The target is a blue (type 1) copper domain-containing protein from Bacteroidota.

Target sequence (residues named without a prefix): MNVLRISLAAVSISLLLASCNNSGTTTNTETQAILPKSDTIIISEMKYTPDNITINKGDTLVFINNDIVSHDVTEENKAWTSSELKVGDAWKTVPEKSANYYCSIHVVMKGAFTVK

Starting antibody Fv (H: heavy, L: light, each chain numbered sequentially): VH: EVQLVESGAEVKKPGASVKVSCKASGYTEDFYNFHWVRQAPGQRLEWMGWIILLTGLAKYSQKFQDRVTITRDTSASTAYMELSSLRSEDTAIYYCARSMEIEYGNGIKPSSGLLGYWGQGTLVTVSS VL: QSALTQPASVSGSPGQSITISCTGTSSDVGDYKEVSWFQQHPGKAPKLMLYDVSKRPSGVSSRFSGSKSGNTASLTISGLQAEDEADYYCSSSFSDVPQVFGGGTKLTVL

Computed backbone of the complex, before any changes:
């Protein structure tokens, strides 16, 4: 349970680092700690938005159910699932490999993420 | 560590409105639910509603839905609760609370009903 | 709208065990599968003691335990101490979204 608090701190720091885009060669940005990025997928109107996203290994994906009914995020072969996300629930994951996913409650809803 | 700091005590007349703020500090997270719960003197806890900080989606208790508005300022990590048409029975301590996270499946899930963090409470007194 | 019933008060002596009940109806989320328990000392905000019936957040003493049978969830405090004197509230989901609190139980340590 406490692992998430540490991860959330890293996500906060990554926003500060993203604002530094100097083009000079004197910066050693590549030698600084690279903080994981967090990307958010909104579940609403029976859709995942975005329904196709590319992320880097180590990045965090956050799914948030902003719809009026329950949903989930289930890998296409059921290798993993968020389980039920009630209205207002979120699910945060750090994917290690690409996946296609769907809502097992509403099977027409589909999405994918690619891990580079 | 996460801290929730609410705005100061308020004294209001019947018929007025009050707006209480709840600022989160520590890690800045915008996908959590912020809840409002009140407690009149000597009475039980009453849930009023919640808001998702990131999206602004809010849900309200049936008892309060006609008089309460819950809003947020995501850039300030702050939620607000406004209660209108105040009556003497609205005299109470108003708490904000935030969900905490648990491991769930291959991820970590902030349970919307798991109120692990609480503000210090804001006393609102309604008197003529 | 109150779907959760608690006794108004319970008492016990230091070192004893006490149990506080929280009874819903099957027509509510009577599911009570997401039952939480909160401790509230006078003048303080509530503190989460148990969630999902029996799970303890980090930092909560193992003297606090929870169970469920039928429509009744129970909070048990063993090895009662003076600082356990407080109000205790159960909570559960009612209709998917809202939180519903029980009426509260005042625990007195004699």

All structures and binding outcomes here are computed predictions, not measurements.

Step 1. How is binding affected by H:Pro110→Ser, in CDR-H3?

Prediction: Positively, and by a large margin. The proline rests against Ala90, whereas the serine forms a backbone-to-backbone hydrogen bond with it. Proline has no backbone NH, so replacing it probably lets the loop pair with this target strand. The pose also shifts, bringing H:Phe31 against Ile64 and H:Tyr104 against Glu84. This variant becomes the parent, the design on which further substitutions are made.

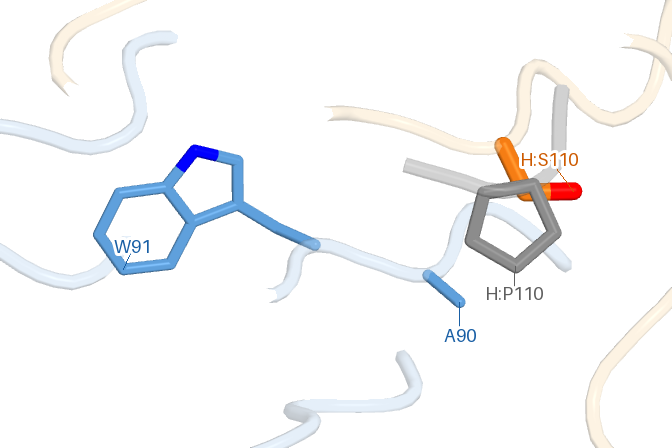
H:Pro110→Ser beside Ala90 and Trp91, with the old side chain gray, the new one orange and target residues blue. Here and below, any dashes link polar atoms that lie close in one sampled model; the text goes by what most predictions agree on, which may be fewer bonds.

Step 2. Might a variant with H:Ser112→Lys in CDR-H3 and L:Glu34→Asp in CDR-L1 bind more poorly?

Prediction: Yes, poorer binding is expected. The lysine keeps the serine's hydrogen bond to the Val87 backbone, but loses the fit against Gly88 and the side-chain hydrogen bond to Asp89. L:Asp34 preserves the salt bridge to Lys86. The long lysine seems the likelier cause, although the substitutions are not tested separately. The parent stays.

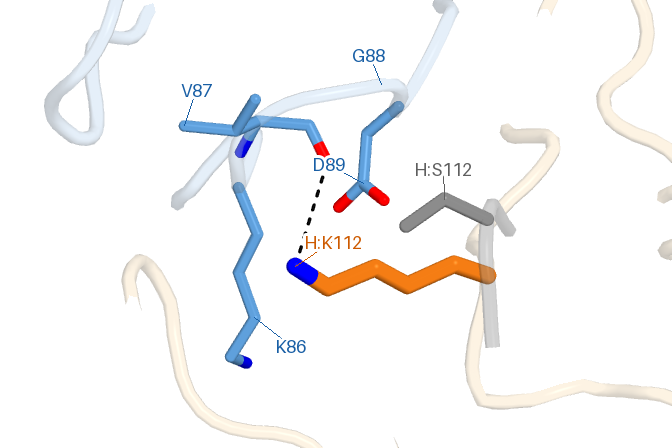
H:Ser112→Lys beside Lys86, Val87, Gly88 and Asp89.

Step 3. Would you keep or drop a variant with H:Tyr32→His in CDR-H1 and H:Tyr104→Ser in CDR-H3?

Prediction: Keep it; modelled binding improves. H:Tyr104 lies across the target loop from Ser82 to Glu84. The serine instead hydrogen-bonds to the Ser82 backbone, and its own backbone still bonds to Trp91. Nearby, H:Asn106 gains contacts with Trp91 and Thr93, so a smaller residue may help the loop settle. H:His32 loses the tyrosine's faint contact with Lys92. Neither substitution can be credited alone, and both enter the parent.

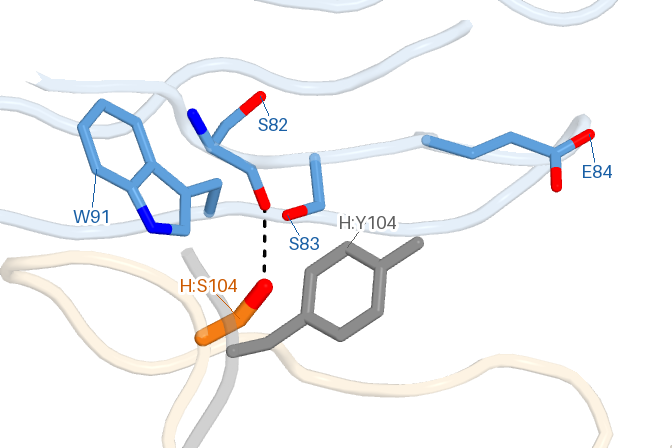
H:Tyr104→Ser beside Ser82, Ser83, Glu84 and Trp91.

Step 4. Is the H:Ser112→Tyr variant a stronger or weaker binder than the parent?

Prediction: Much weaker. The tyrosine leans on Lys86 and Val87, but gives up the serine's close approach to Gly88 and its side-chain hydrogen bonds to the Val87 backbone and Asp89. H:Ser111 picks up a bond to Asp89, which does not rescue the design. An aromatic ring is probably too bulky here, and the substitution is dropped.

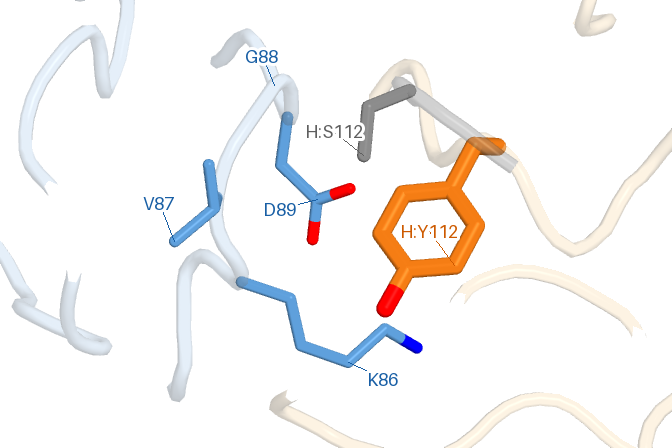
H:Ser112→Tyr beside Lys86, Val87, Gly88 and Asp89.

Step 5. What is your best estimate: do H:Glu29→Asp, H:Phe31→Gly, H:Glu101→Asp and H:Ser111→Pro together strengthen, weaken or preserve binding?

Prediction: They preserve it, by this estimate. The shorter acids at H:29 in CDR-H1 and H:101 in CDR-H3 still form salt bridges with Lys92. H:Pro111, like the serine, only grazes Asp89. Glycine removes most of the contact that H:Phe31 makes with Val62, Ile64, Ala90 and Lys92, and the contacts do not explain why this costs so little. The parent is unchanged.

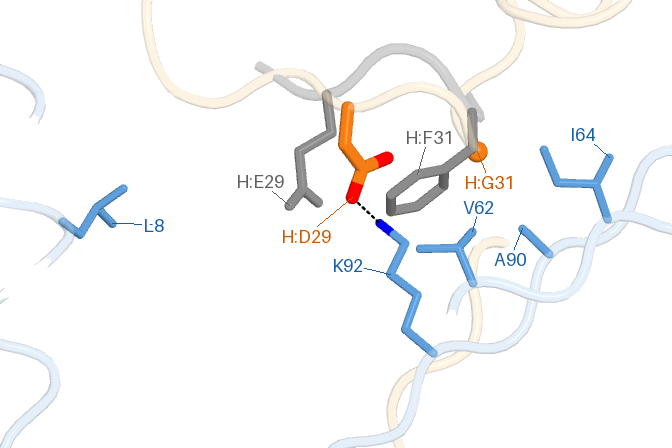
H:Phe31→Gly and H:Glu29→Asp beside Val62, Ile64, Ala90 and Lys92.

Step 6. What would you expect L:Gln99→Leu, in CDR-L3, to do to binding strength, if anything?

Prediction: Probably nothing. Neither the polar glutamine nor the hydrophobic leucine makes lasting contact with the target, which likely explains the indifference. The substitution is not carried forward from this step.

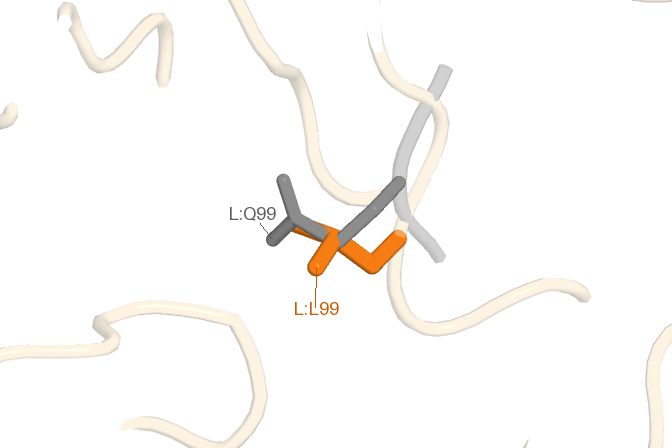
L:Gln99→Leu, with no target residue close enough to be drawn.

Step 7. How is binding affected by combining H:Asn106→Gly, H:Ser112→Gly, L:Glu34→Asp and L:Ser95→Gly?

Prediction: Negatively. H:Asn106 sits against Trp80 and Trp91 and bonds through its backbone to Thr93, while glycine merely brushes Thr93. H:Gly112 retains only its backbone hydrogen bond to Asp89. L:Asp34 still pairs with Lys86, and L:95 in CDR-L3 has no stable contact either way. Losing the H:Ser112 hydroxyl may matter, as may the flexibility that glycines add, but no cause is isolated. The parent stays.

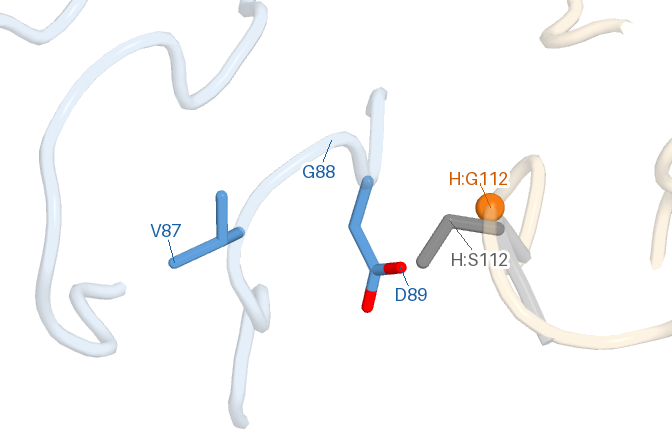
H:Ser112→Gly beside Val87, Gly88 and Asp89.

Step 8. Might a variant with H:Gly107→Tyr in CDR-H3 and L:Lys33→His in CDR-L1 bind more poorly?

Prediction: No; binding should be similar. The tyrosine lies against Trp91 and Thr93, which the glycine hardly reaches, and neither residue at L:33 engages the target. The pose shifts, however, and the H:Glu29 salt bridge to Lys92 and the H:Ser104 bond to Ser82 are among the contacts lost. Gains and losses may cancel. Neither substitution is adopted.

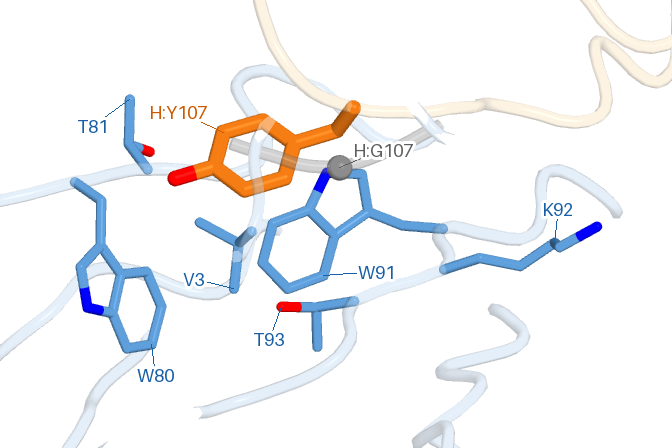
H:Gly107→Tyr beside Trp80, Trp91, Lys92 and Thr93.

Step 9. Would you keep or drop a variant with H:Thr55→Leu in CDR-H2 plus H:Glu101→Ile, H:Lys109→Trp and H:Ser112→Tyr in CDR-H3?

Prediction: Drop it; computed binding suffers badly. In the parent, H:Thr55 hydrogen-bonds to Asn66, H:Glu101 pairs with Lys92, H:Lys109 forms a salt bridge with Asp89, and H:Ser112 bonds to Val87 and Asp89. The variant cannot be placed reliably on the target, so its contacts are unknown. Hydrophobic bulk probably suits these polar partners poorly, though H:Ser112→Tyr, very damaging alone in step 4, could account for much of the loss.

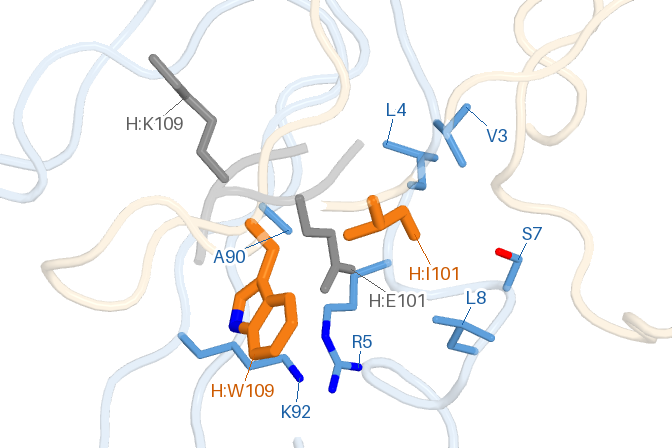
H:Lys109→Trp and H:Glu101→Ile, drawn with Arg5, Leu8, Ala90 and Lys92.

Step 10. Is a variant with H:Glu101→Tyr and H:Ile108→Met a stronger or weaker binder than the parent?

Prediction: Neither; it is about on par. The tyrosine trades the salt bridge to Lys92 for packing against Ala90 and Lys92, contacts that H:Phe31 loses as the pose shifts. Methionine, like isoleucine, lies along Lys92 and pairs with its backbone. Lysine offers a hydrocarbon stem as well as a charge, which may be why either kind of contact serves. The parent is retained.

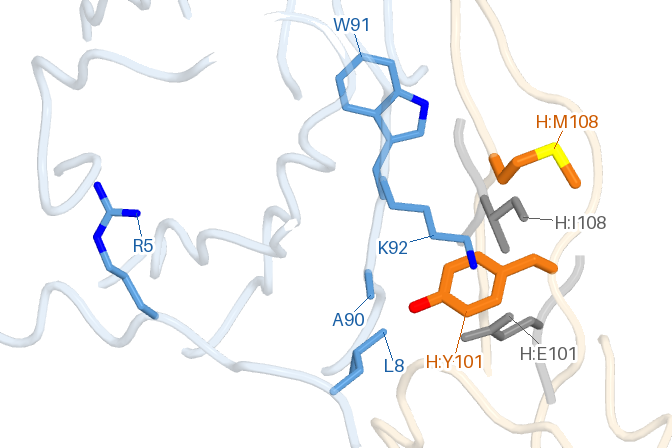
H:Ile108→Met and H:Glu101→Tyr beside Ala90, Trp91 and Lys92.

Step 11. By your best estimate, do H:Ile108→Leu, H:Ser111→Thr, L:Pro98→Ala and L:Gln99→Leu together strengthen, weaken or preserve binding?

Prediction: They strengthen it, by this estimate. H:Leu108 maintains the packing and backbone pairing with Lys92, and H:Thr111 turns a glancing contact with Asp89 into a hydrogen bond. The two CDR-L3 positions hold no steady contact before or after, but the pose shifts and their neighbour L:Val97 reaches Val87. Removing the proline may let that loop adjust, though the gain cannot be assigned to one substitution. All four enter the parent.

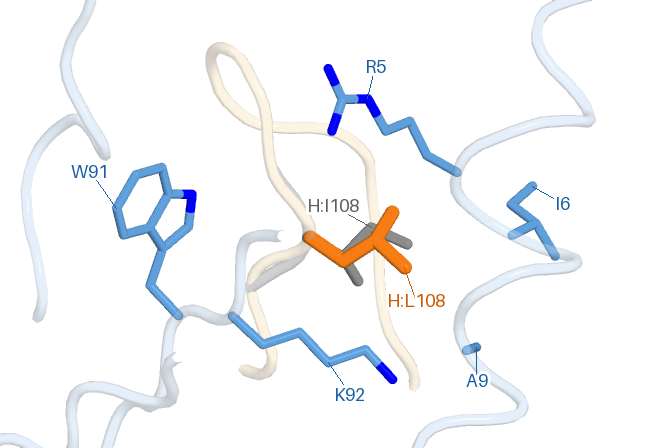
H:Ile108→Leu beside Arg5, Ile6, Ala9, Trp91 and Lys92.

Step 12. What, if anything, would you expect the reversion H:Thr111→Ser to do to binding?

Prediction: Probably nothing. H:111 loses its hydrogen bond to Asp89, but H:Ser112 recovers contacts with Val87, Gly88 and Asp89 that it lacks in the parent. The neighbouring hydroxyls seem able to stand in for each other, which suggests that threonine is not essential to the gain in step 11. The parent keeps H:Thr111.

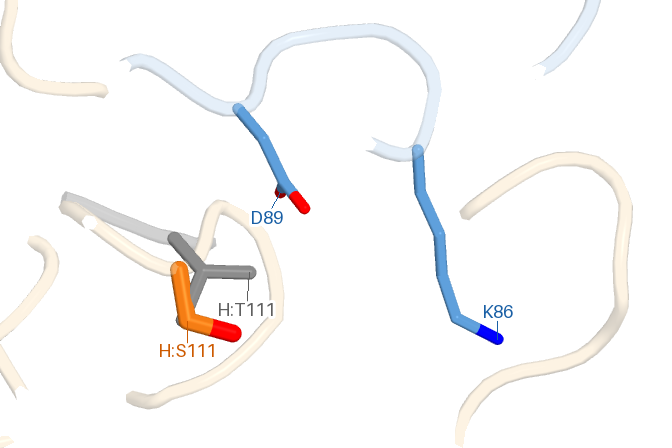
H:Thr111→Ser beside Lys86 and Asp89.

Step 13. How is binding affected by combining H:Phe31→Leu, H:Asn106→Asp, H:Gly107→Phe and H:Leu108→Glu?

Prediction: Very negatively. H:Leu31 loses touch with Val62, Ile64 and Ala90, and H:Asp106 with Trp80, Trp91 and Thr93. H:Phe107 now rests on Trp91 and Thr93. H:Glu108 keeps the leucine's contacts and adds a salt bridge to Lys92, but in the shifted pose H:Glu101 loses its own, and H:Ser104 lets go of Ser82 and Ser83. Since earlier variants tolerate glycine at H:31 and a ring at H:107, the added negative charges are plausible, unproven causes. The parent stays.

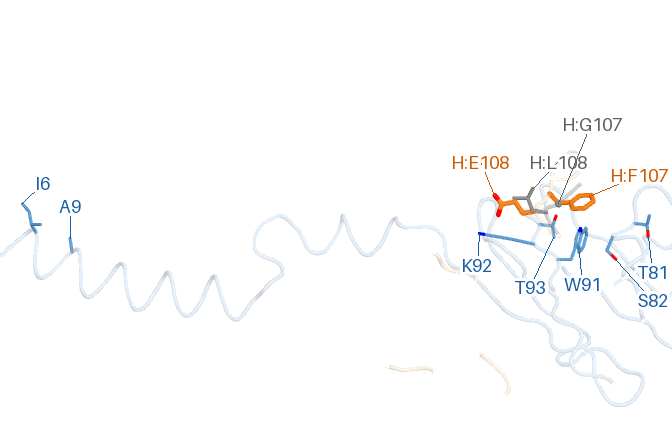
H:Leu108→Glu and H:Gly107→Phe beside Ser82, Trp91, Lys92 and Thr93.

Step 14. Might the H:Asn106→Gly variant be expected to bind more poorly?

Prediction: No; binding should be similar. Glycine gives up the contacts with Trp80 and Trp91 and the backbone bond to Thr93, leaving only a light touch on Thr93. Nothing new compensates, so those contacts apparently contribute little. This hints that the loss in step 7 involves the other substitutions, although the parent there is different. H:Asn106 is retained.

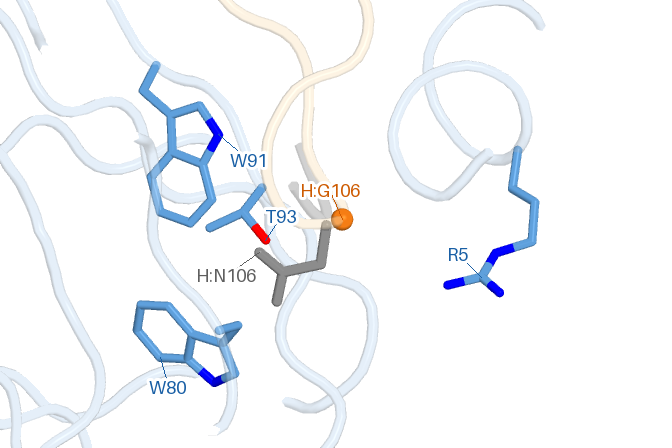
H:Asn106→Gly beside Trp80, Trp91 and Thr93.

The best design overall comes from step 11 and is predicted to bind far better than the start, with a confidently modelled interface. It carries H:Tyr32→His, H:Tyr104→Ser, H:Ile108→Leu, H:Pro110→Ser, H:Ser111→Thr, L:Pro98→Ala and L:Gln99→Leu.

Final sequence: VH: EVQLVESGAEVKKPGASVKVSCKASGYTEDFHNFHWVRQAPGQRLEWMGWIILLTGLAKYSQKFQDRVTITRDTSASTAYMELSSLRSEDTAIYYCARSMEIESGNGLKSTSGLLGYWGQGTLVTVSS VL: QSALTQPASVSGSPGQSITISCTGTSSDVGDYKEVSWFQQHPGKAPKLMLYDVSKRPSGVSSRFSGSKSGNTASLTISGLQAEDEADYYCSSSFSDVALVFGGGTKLTVL

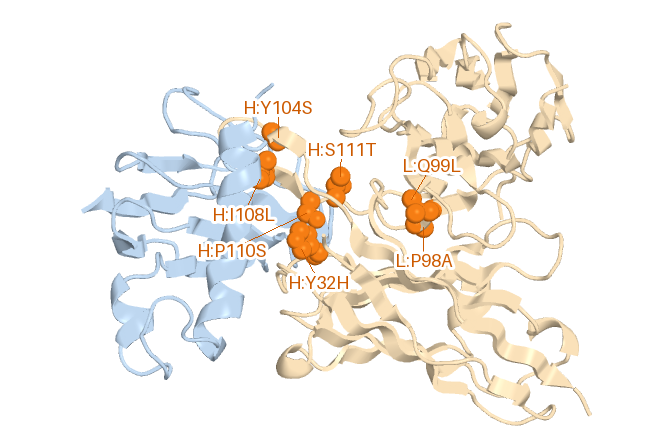
The whole final complex, with the target pale blue, the binder pale orange and side chains that differ from the start as orange spheres.

Above all, the predictions favor a CDR-H3 whose backbone pairs with the target strand from Ala90 to Thr93. Serine in place of proline at H:110 is the clearest gain. At H:108, isoleucine, methionine and leucine all fit along Lys92. Small hydroxyl side chains suit H:111 and H:112 beside Asp89, and probably H:104 beside Ser82 and Ser83.

Around this core, the favored design meets Lys92 with H:Glu29 and H:Glu101, and Lys86 with L:Glu34. H:Lys109 hydrogen-bonds to Ser83 and Glu84, and H:Thr55 to Asn66, while hydrophobic H:Trp50, H:Ile52 and L:Val97 cover Val87 and Gly88. Not every contact appears necessary: variants lacking the H:Phe31 ring, the H:Glu101 charge or the H:Asn106 side chain are predicted to bind about as well as their parents.

The predictions argue most directly against proline at H:110 and bulk at H:112. With less certainty, because the substitutions come in groups, they also disfavor glycine at H:112, aspartate at L:34, acids at both H:106 and H:108, and replacing several polar contacts with hydrophobic side chains at once.